# Minibinder variants against UPF0102 protein C0V97_07250

The target is UPF0102 protein C0V97_07250 from Asaia.

Target sequence: MRGSAAHMAGKEAESHACALIAQHGFSIMARRCRTPLGEIDVVAASPTTLIFVEVKQRRSLTEAAFALAAAQQRRVLQAADYLIQTRPEWHREAVRIDLIMRDEWGKLEWREDILRAF

Starting binder: DRRVRRSTRRIARRLAARGFSPALIRALARELRRFARRARRRRDGRAYLYFYQIIYRILKRRAGDRYLRYYRLFLRYFRRFRRDNGFDYRR

Computed backbone of the complex, before any changes:
Amino acid sequence: MRGSAAHMAGKEAESHACALIAQHGFSIMARRCRTPLGEIDVVAASPTTLIFVEVKQRRSLTEAAFALAAAQQRRVLQAADYLIQTRPEWHREAVRIDLIMRDEWGKLEWREDILRAF
Amino acid sequence: DRRVRRSTRRIARRLAARGFSPALIRALARELRRFARRARRRRDGRAYLYFYQIIYRILKRRAGDRYLRYYRLFLRYFRRFRRDNGFDYRR
Repeated sequence: MRGSAAHMAGKEAESHACALIAQHGFSIMARRCRTPLGEIDVVAASPTTLIFVEVKQRRSLTEAAFALAAAQQRRVLQAADYLIQTRPEWHREAVRIDLIMRDEWGKLEWREDILRAF
Repeated sequence: DRRVRRSTRRIARRLAARGFSPALIRALARELRRFARRARRRRDGRAYLYFYQIIYRILKRRAGDRYLRYYRLFLRYFRRFRRDNGFDYRR
């Protein structure tokens, strides 16, 4: 039961993020997409871009709030790798990992390409 | 590097058998070798997204209307390449 209130807040943040993503011309391909290597909160695609989106609830939207811990980065990369290999029809010319943050007042901030390509 | 070369030759032969042009196979083989060099320096998986993006773009540009089918085939062979060369994720 620890996560009852946090679970509902997380679901609200995810739903809000999906609405924002759709408003920006993306189709939602999957939500809470489980893989053997980890879970992706939202997978979406536009005609040109496939995005793997992590959604976070934060107290405020400071620059520090946009950091992902190294373990989270690894998990997201591994899950995205799995999905790219198993769902090639989702591919587009660009592939990104993005972060959407929601503060305690419901404000959203979207940061693109947070795990830079090499 | 010897293992990478052997695995790359294996993929090239399989792609040729599936009707990939010699020029396209050469481009894909070059990117496989570049990927291997990058991945050996860094084992965090970030090289994979960049590699997939490059391969997808090469195929979309050069493989005609069947580019997604070719990409799907390439990805299957790439999984074997990763296993053969130790580029699978480990715990």

All structures and binding changes here are computed predictions, not laboratory measurements.

## 1. R38Y

Binder R38, in helix 2, only grazes target F118. Tyrosine is predicted to leave binding about the same, so the starting design remains the baseline. Y38 rests against target A117 and F118, but covering this end of the target chain apparently adds little.

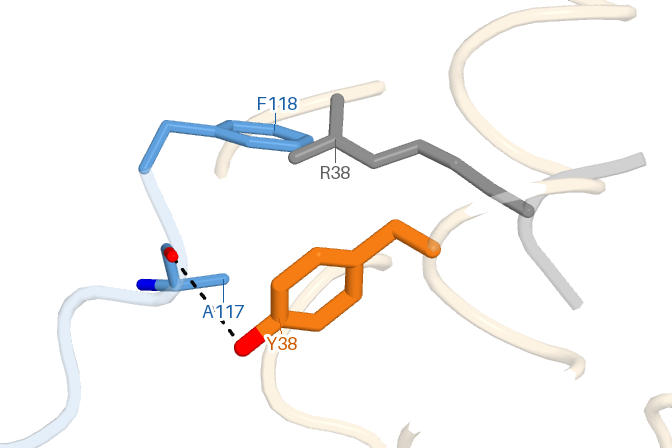
R38Y beside target A117 and F118, with the old side chain gray, the new one orange and target residues blue. Throughout, dashed lines are the polar contacts of just the one model drawn; the text goes by what most predictions agree on, which may be fewer bonds.

## 2. G45L

In helix 3, binder G45 makes minimal contact with target L77. Leucine is predicted to strengthen binding, and this mutant becomes the baseline. L45 packs against target R74 and L77, probably filling space that glycine leaves empty. That seems to outweigh the loss of binder R46's hydrogen bond to target Q73.

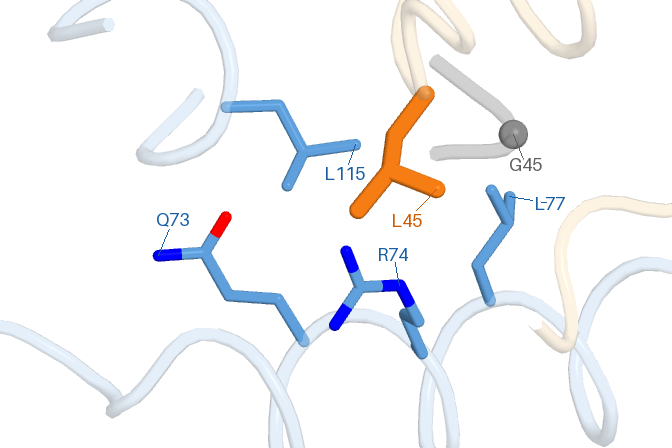
G45L near target Q73, R74, L77 and L115, with the old binder overlaid on the new pose.

## 3. Y56S

Binder Y56, in helix 3, lies along target H91, R92 and E93 and hydrogen-bonds to the H91 backbone. The edit to serine is predicted to weaken binding and is dropped. S56 hydrogen-bonds to H91 and still touches E93, while neighboring contacts rearrange. A small polar side chain probably buries too little of this target loop.

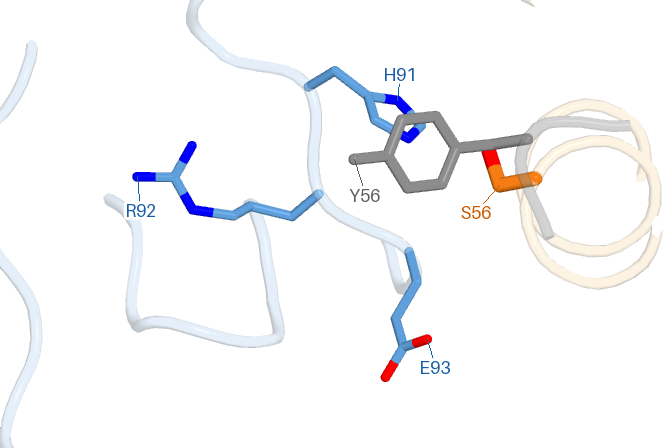
Y56S with target H91, R92 and E93.

## 4. R82E

From helix 4, binder R82 forms a salt bridge with target D81. Glutamate is predicted to weaken binding greatly, so arginine stays. E82 merely brushes target Q85. The charge reversal removes the bridge and likely adds repulsion from D81.

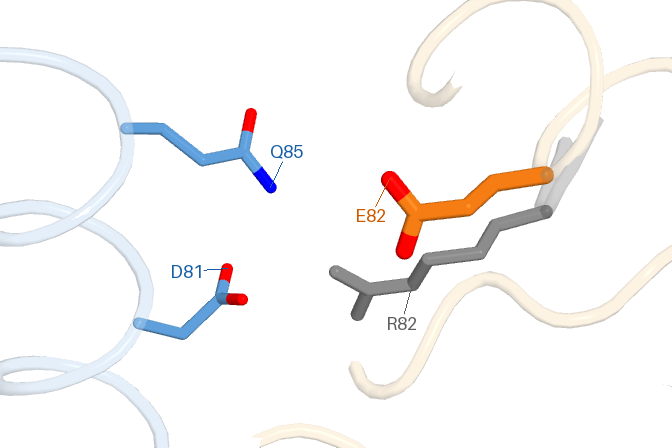
R82E with target D81 and Q85.

## 5. Q53W

Binder Q53, in helix 3, touches target A94 and hydrogen-bonds to the backbone of target V95. Tryptophan is predicted to weaken binding and is not kept. W53 instead bonds to the target's E93 backbone and meets F118, while binder L49 loses target I97. The bulky ring probably cannot reproduce glutamine's fit against the strand.

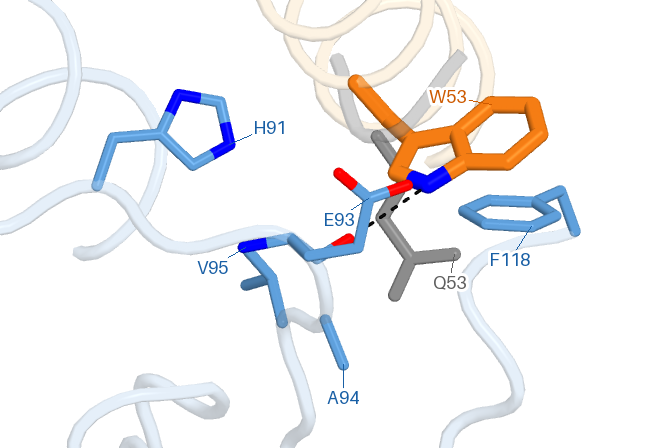
Q53W among target H91, E93, A94, V95 and F118.

## 6. Y71N

In helix 4, binder Y71 sits against target P88 and H91 and hydrogen-bonds to the latter. Asparagine is predicted to weaken binding, leaving the baseline in place. N71 retains a hydrogen bond to H91 but loses the packing, which suggests that the ring matters more than the polar contact.

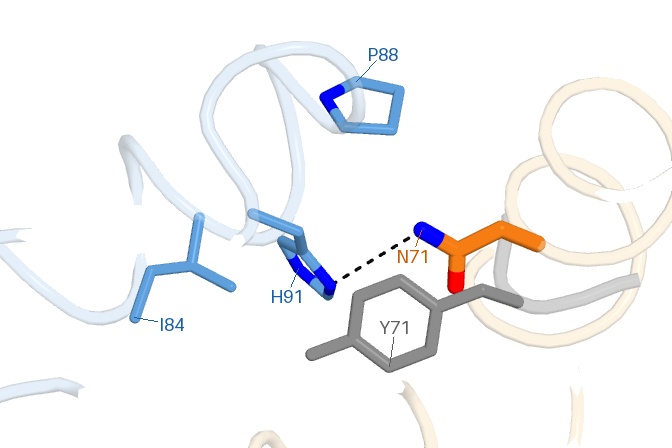
Y71N with target I84, P88 and H91.

## 7. R90G

Binder loop residue R90 lightly touches target R74 and Q78. Predicted binding is essentially unchanged with glycine, and the edit is set aside. G90 has no persistent target contact, but the arginine apparently contributes little to begin with.

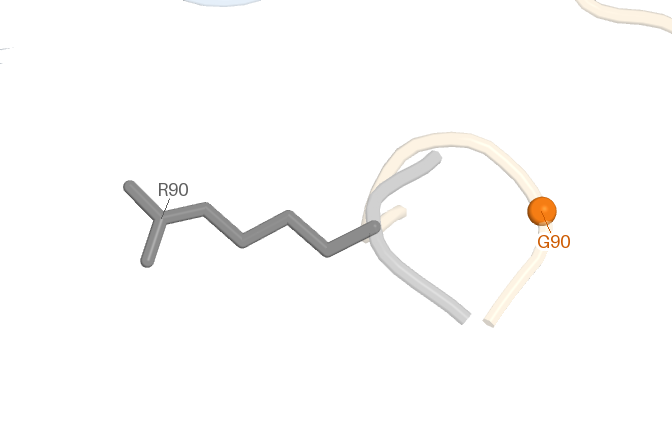
R90G, with the old binder overlaid on the new pose and no target residue close enough to draw.

## 8. R46D

Binder R46, in helix 3, leans on target L115 and hydrogen-bonds to its backbone. Aspartate is predicted to weaken binding and is discarded. D46 touches target L115 and R116 without that bond, plausibly because a carboxylate cannot donate a hydrogen bond as arginine does.

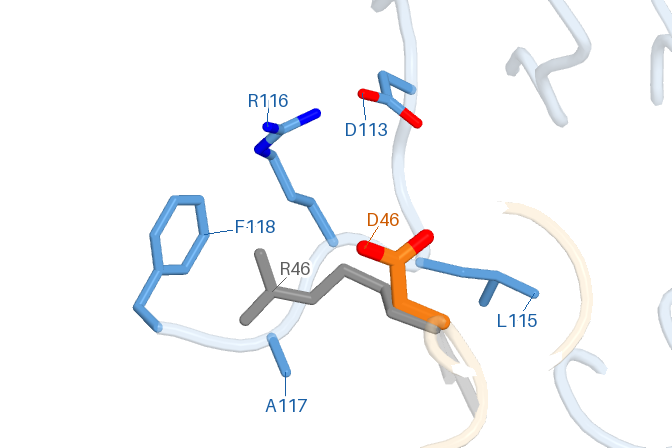
R46D among target D113, L115, R116, A117 and F118.

## 9. R46E

This mutant puts a longer acid in place of binder R46, the partner of target L115. It too is predicted to weaken binding, and R46 stays. E46 contacts target R116 and A117 and bonds to the A117 backbone. Neither acid keeps the L115 backbone bond, so that bond or the positive charge may be what counts.

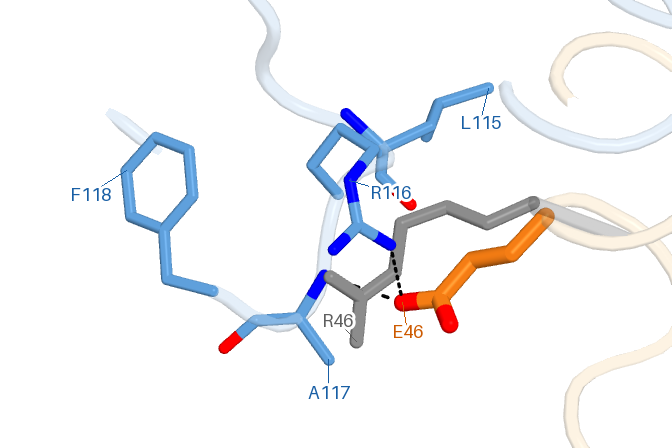
R46E with target L115, R116, A117 and F118.

## 10. R57Y

In helix 3, binder R57 runs alongside target E93 and hydrogen-bonds to its backbone. Tyrosine is predicted to weaken binding sharply, so the baseline holds. Y57 finds no lasting partner on the target. Losing both the bond and a positive charge near the acidic E93 is the likely cost.

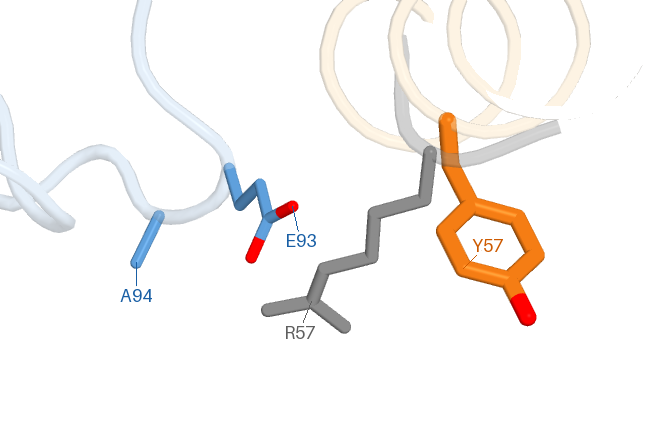
R57Y with target E93 and A94.

## 11. Y56F

This edit removes the hydroxyl from binder Y56, which bonds to the target's H91 backbone and covers H91, R92 and E93. Predicted binding holds about level, and Y56 is retained. F56 covers the same residues without the bond, suggesting that the hydroxyl is dispensable.

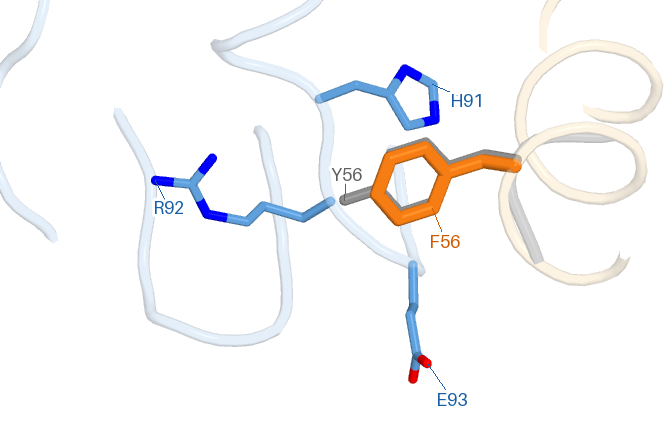
Y56F with target H91, R92 and E93.

## 12. Y71F

Here the hydroxyl comes off binder Y71, which contacts target P88 and H91 and hydrogen-bonds to H91. The edit is predicted to strengthen binding and joins G45L in the baseline. F71 keeps the packing, and binder L49 gains contact with target A80. Burying the hydroxyl may cost more than its hydrogen bond repays.

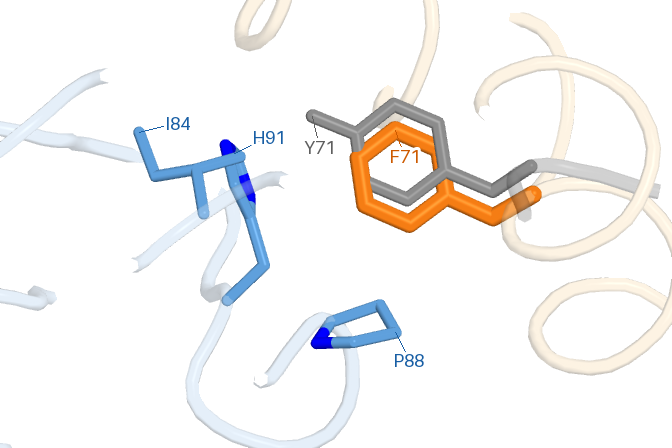
Y71F with target I84, P88 and H91.

## 13. Y52T

Binder Y52, in helix 3, hydrogen-bonds to target D81 and Q85 and packs against D81, I84 and H91. Threonine makes little difference to predicted binding and is not adopted. T52 touches only I84. Binder Y48 and L49 now pack against target D81, and binder L75 against Q85, which may compensate.

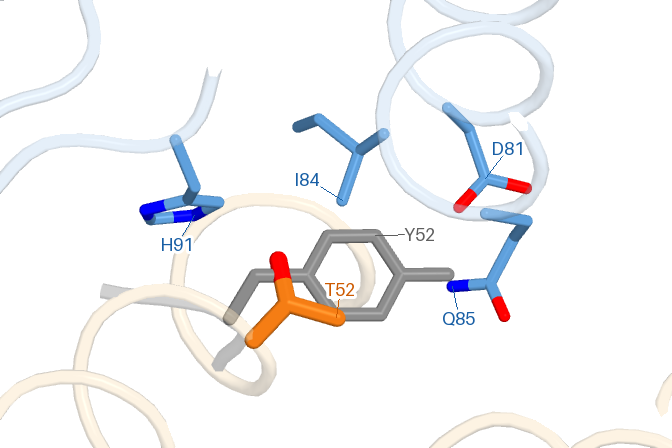
Y52T with target D81, I84, Q85 and H91.

## 14. R80D

Binder R80, in helix 4, has no stable contact with the target. Aspartate is predicted to leave binding much as it is, and the baseline stands. D80 is equally out of contact, which probably explains why reversing this charge is tolerated.

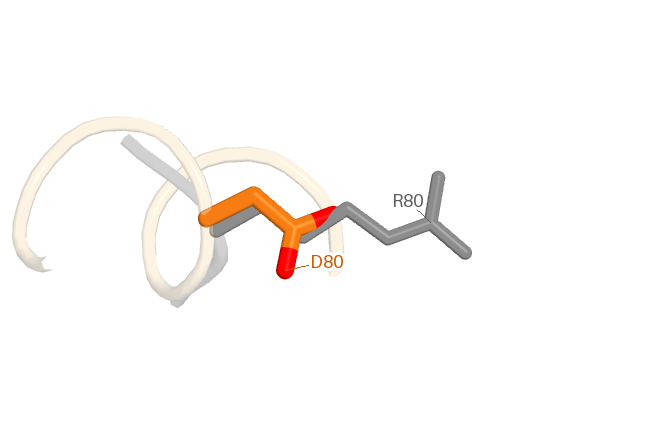
R80D, with no target residue near enough to draw.

## 15. Y52S

Serine replaces binder Y52, whose target partners are D81, I84, Q85 and H91. Predicted binding again stays similar, and tyrosine remains. S52 hydrogen-bonds to H91, while binder Y48 settles against D81. With two small replacements tolerated, the tyrosine seems less important than its many contacts imply.

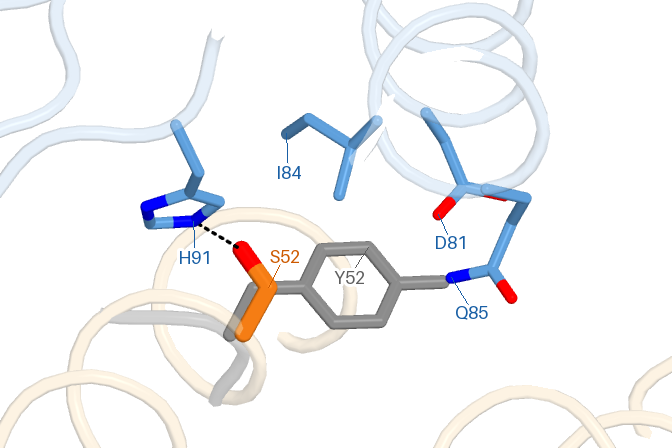
Y52S with target D81, I84, Q85 and H91.

## 16. F78V

In helix 4, binder F78 just reaches target Q85. Valine is predicted to weaken binding and is rejected. V78 makes no consistent target contact, but so small a loss hardly explains the result. The ring may instead support the binder's own fold.

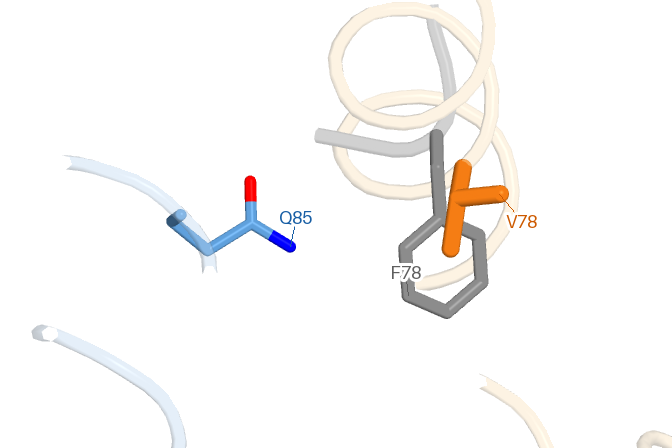
F78V with target Q85.

## 17. Y56M

Methionine replaces binder Y56, which spans target H91, R92 and E93. The prediction shows no clear change in binding, so the baseline keeps Y56. M56 touches only E93, while binder Y67 and L68 pick up target E93 and H91, respectively. Contacts alone scarcely distinguish this from the serine mutant, but hydrophobic bulk may.

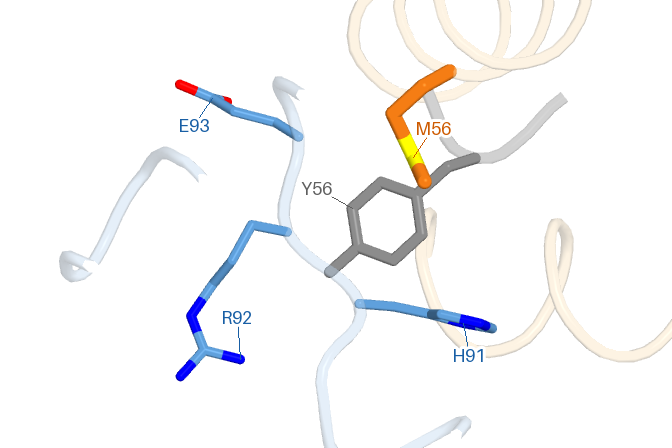
Y56M with target H91, R92 and E93.

## 18. Y48V

Binder Y48, in helix 3, has only glancing contact with target D81. Valine is predicted to strengthen binding and enters the baseline. V48 also only skims D81, but binder L45 and L49 now pack against it, giving up target R74 and I97. Binder Y89 trades packing for a backbone hydrogen bond with target Q78. The benefit is probably indirect, with a smaller side chain letting its neighbors reseat.

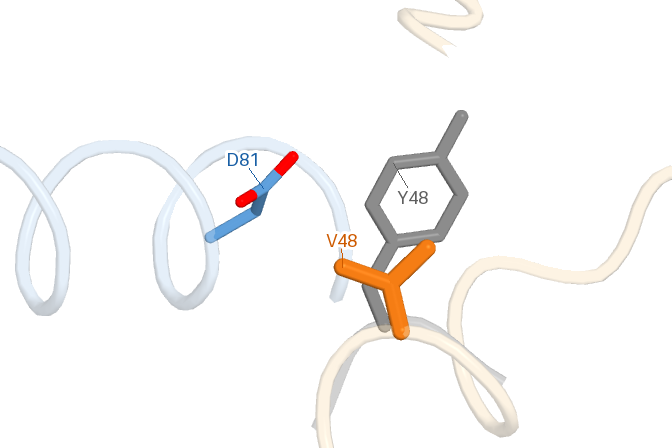
Y48V with target D81.

## The resulting design and what the target favors

The best design carries G45L, Y48V and Y71F. It is predicted to bind far more strongly than the start, and its interface is modelled with confidence.

Final binder: DRRVRRSTRRIARRLAARGFSPALIRALARELRRFARRARRRRDLRAVLYFYQIIYRILKRRAGDRYLRYFRLFLRYFRRFRRDNGFDYRR

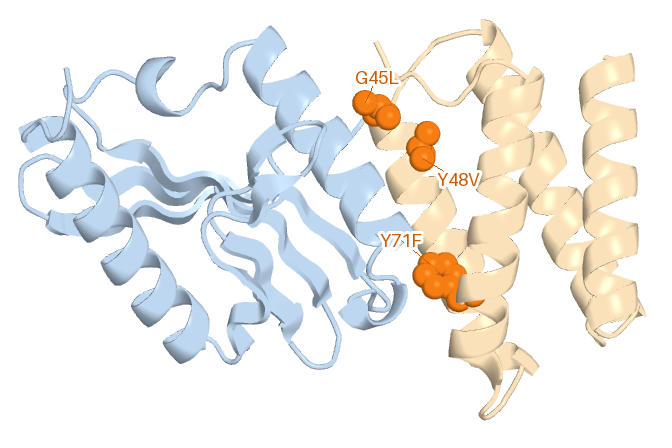
The final complex, with the target pale blue, the binder pale orange and side chains that differ from the start as orange spheres.

Binder helices 3 and 4 carry most of the interface. For packing, the predictions favor leucine at binder position 45 against target L77, phenylalanine at 71 against target P88 and H91, and tyrosine, phenylalanine or methionine at 56 beside target E93. They also favor valine over tyrosine at binder position 48 and phenylalanine over valine at 78, probably for indirect reasons.

The favored polar contacts are binder R82 with target D81, binder R57 with the target's E93 backbone, and binder Q53 with its V95 backbone. Arginine is also preferred at binder position 46, near target L115. Binder positions 38, 52, 80 and 90 tolerate the replacements tried.

The predictions argue against acids at binder positions 46 and 82, small polar residues at 56 and 71, and bulky aromatics at 53 and 57. The largest predicted losses come from replacing the arginines that face the target's acidic D81 and E93.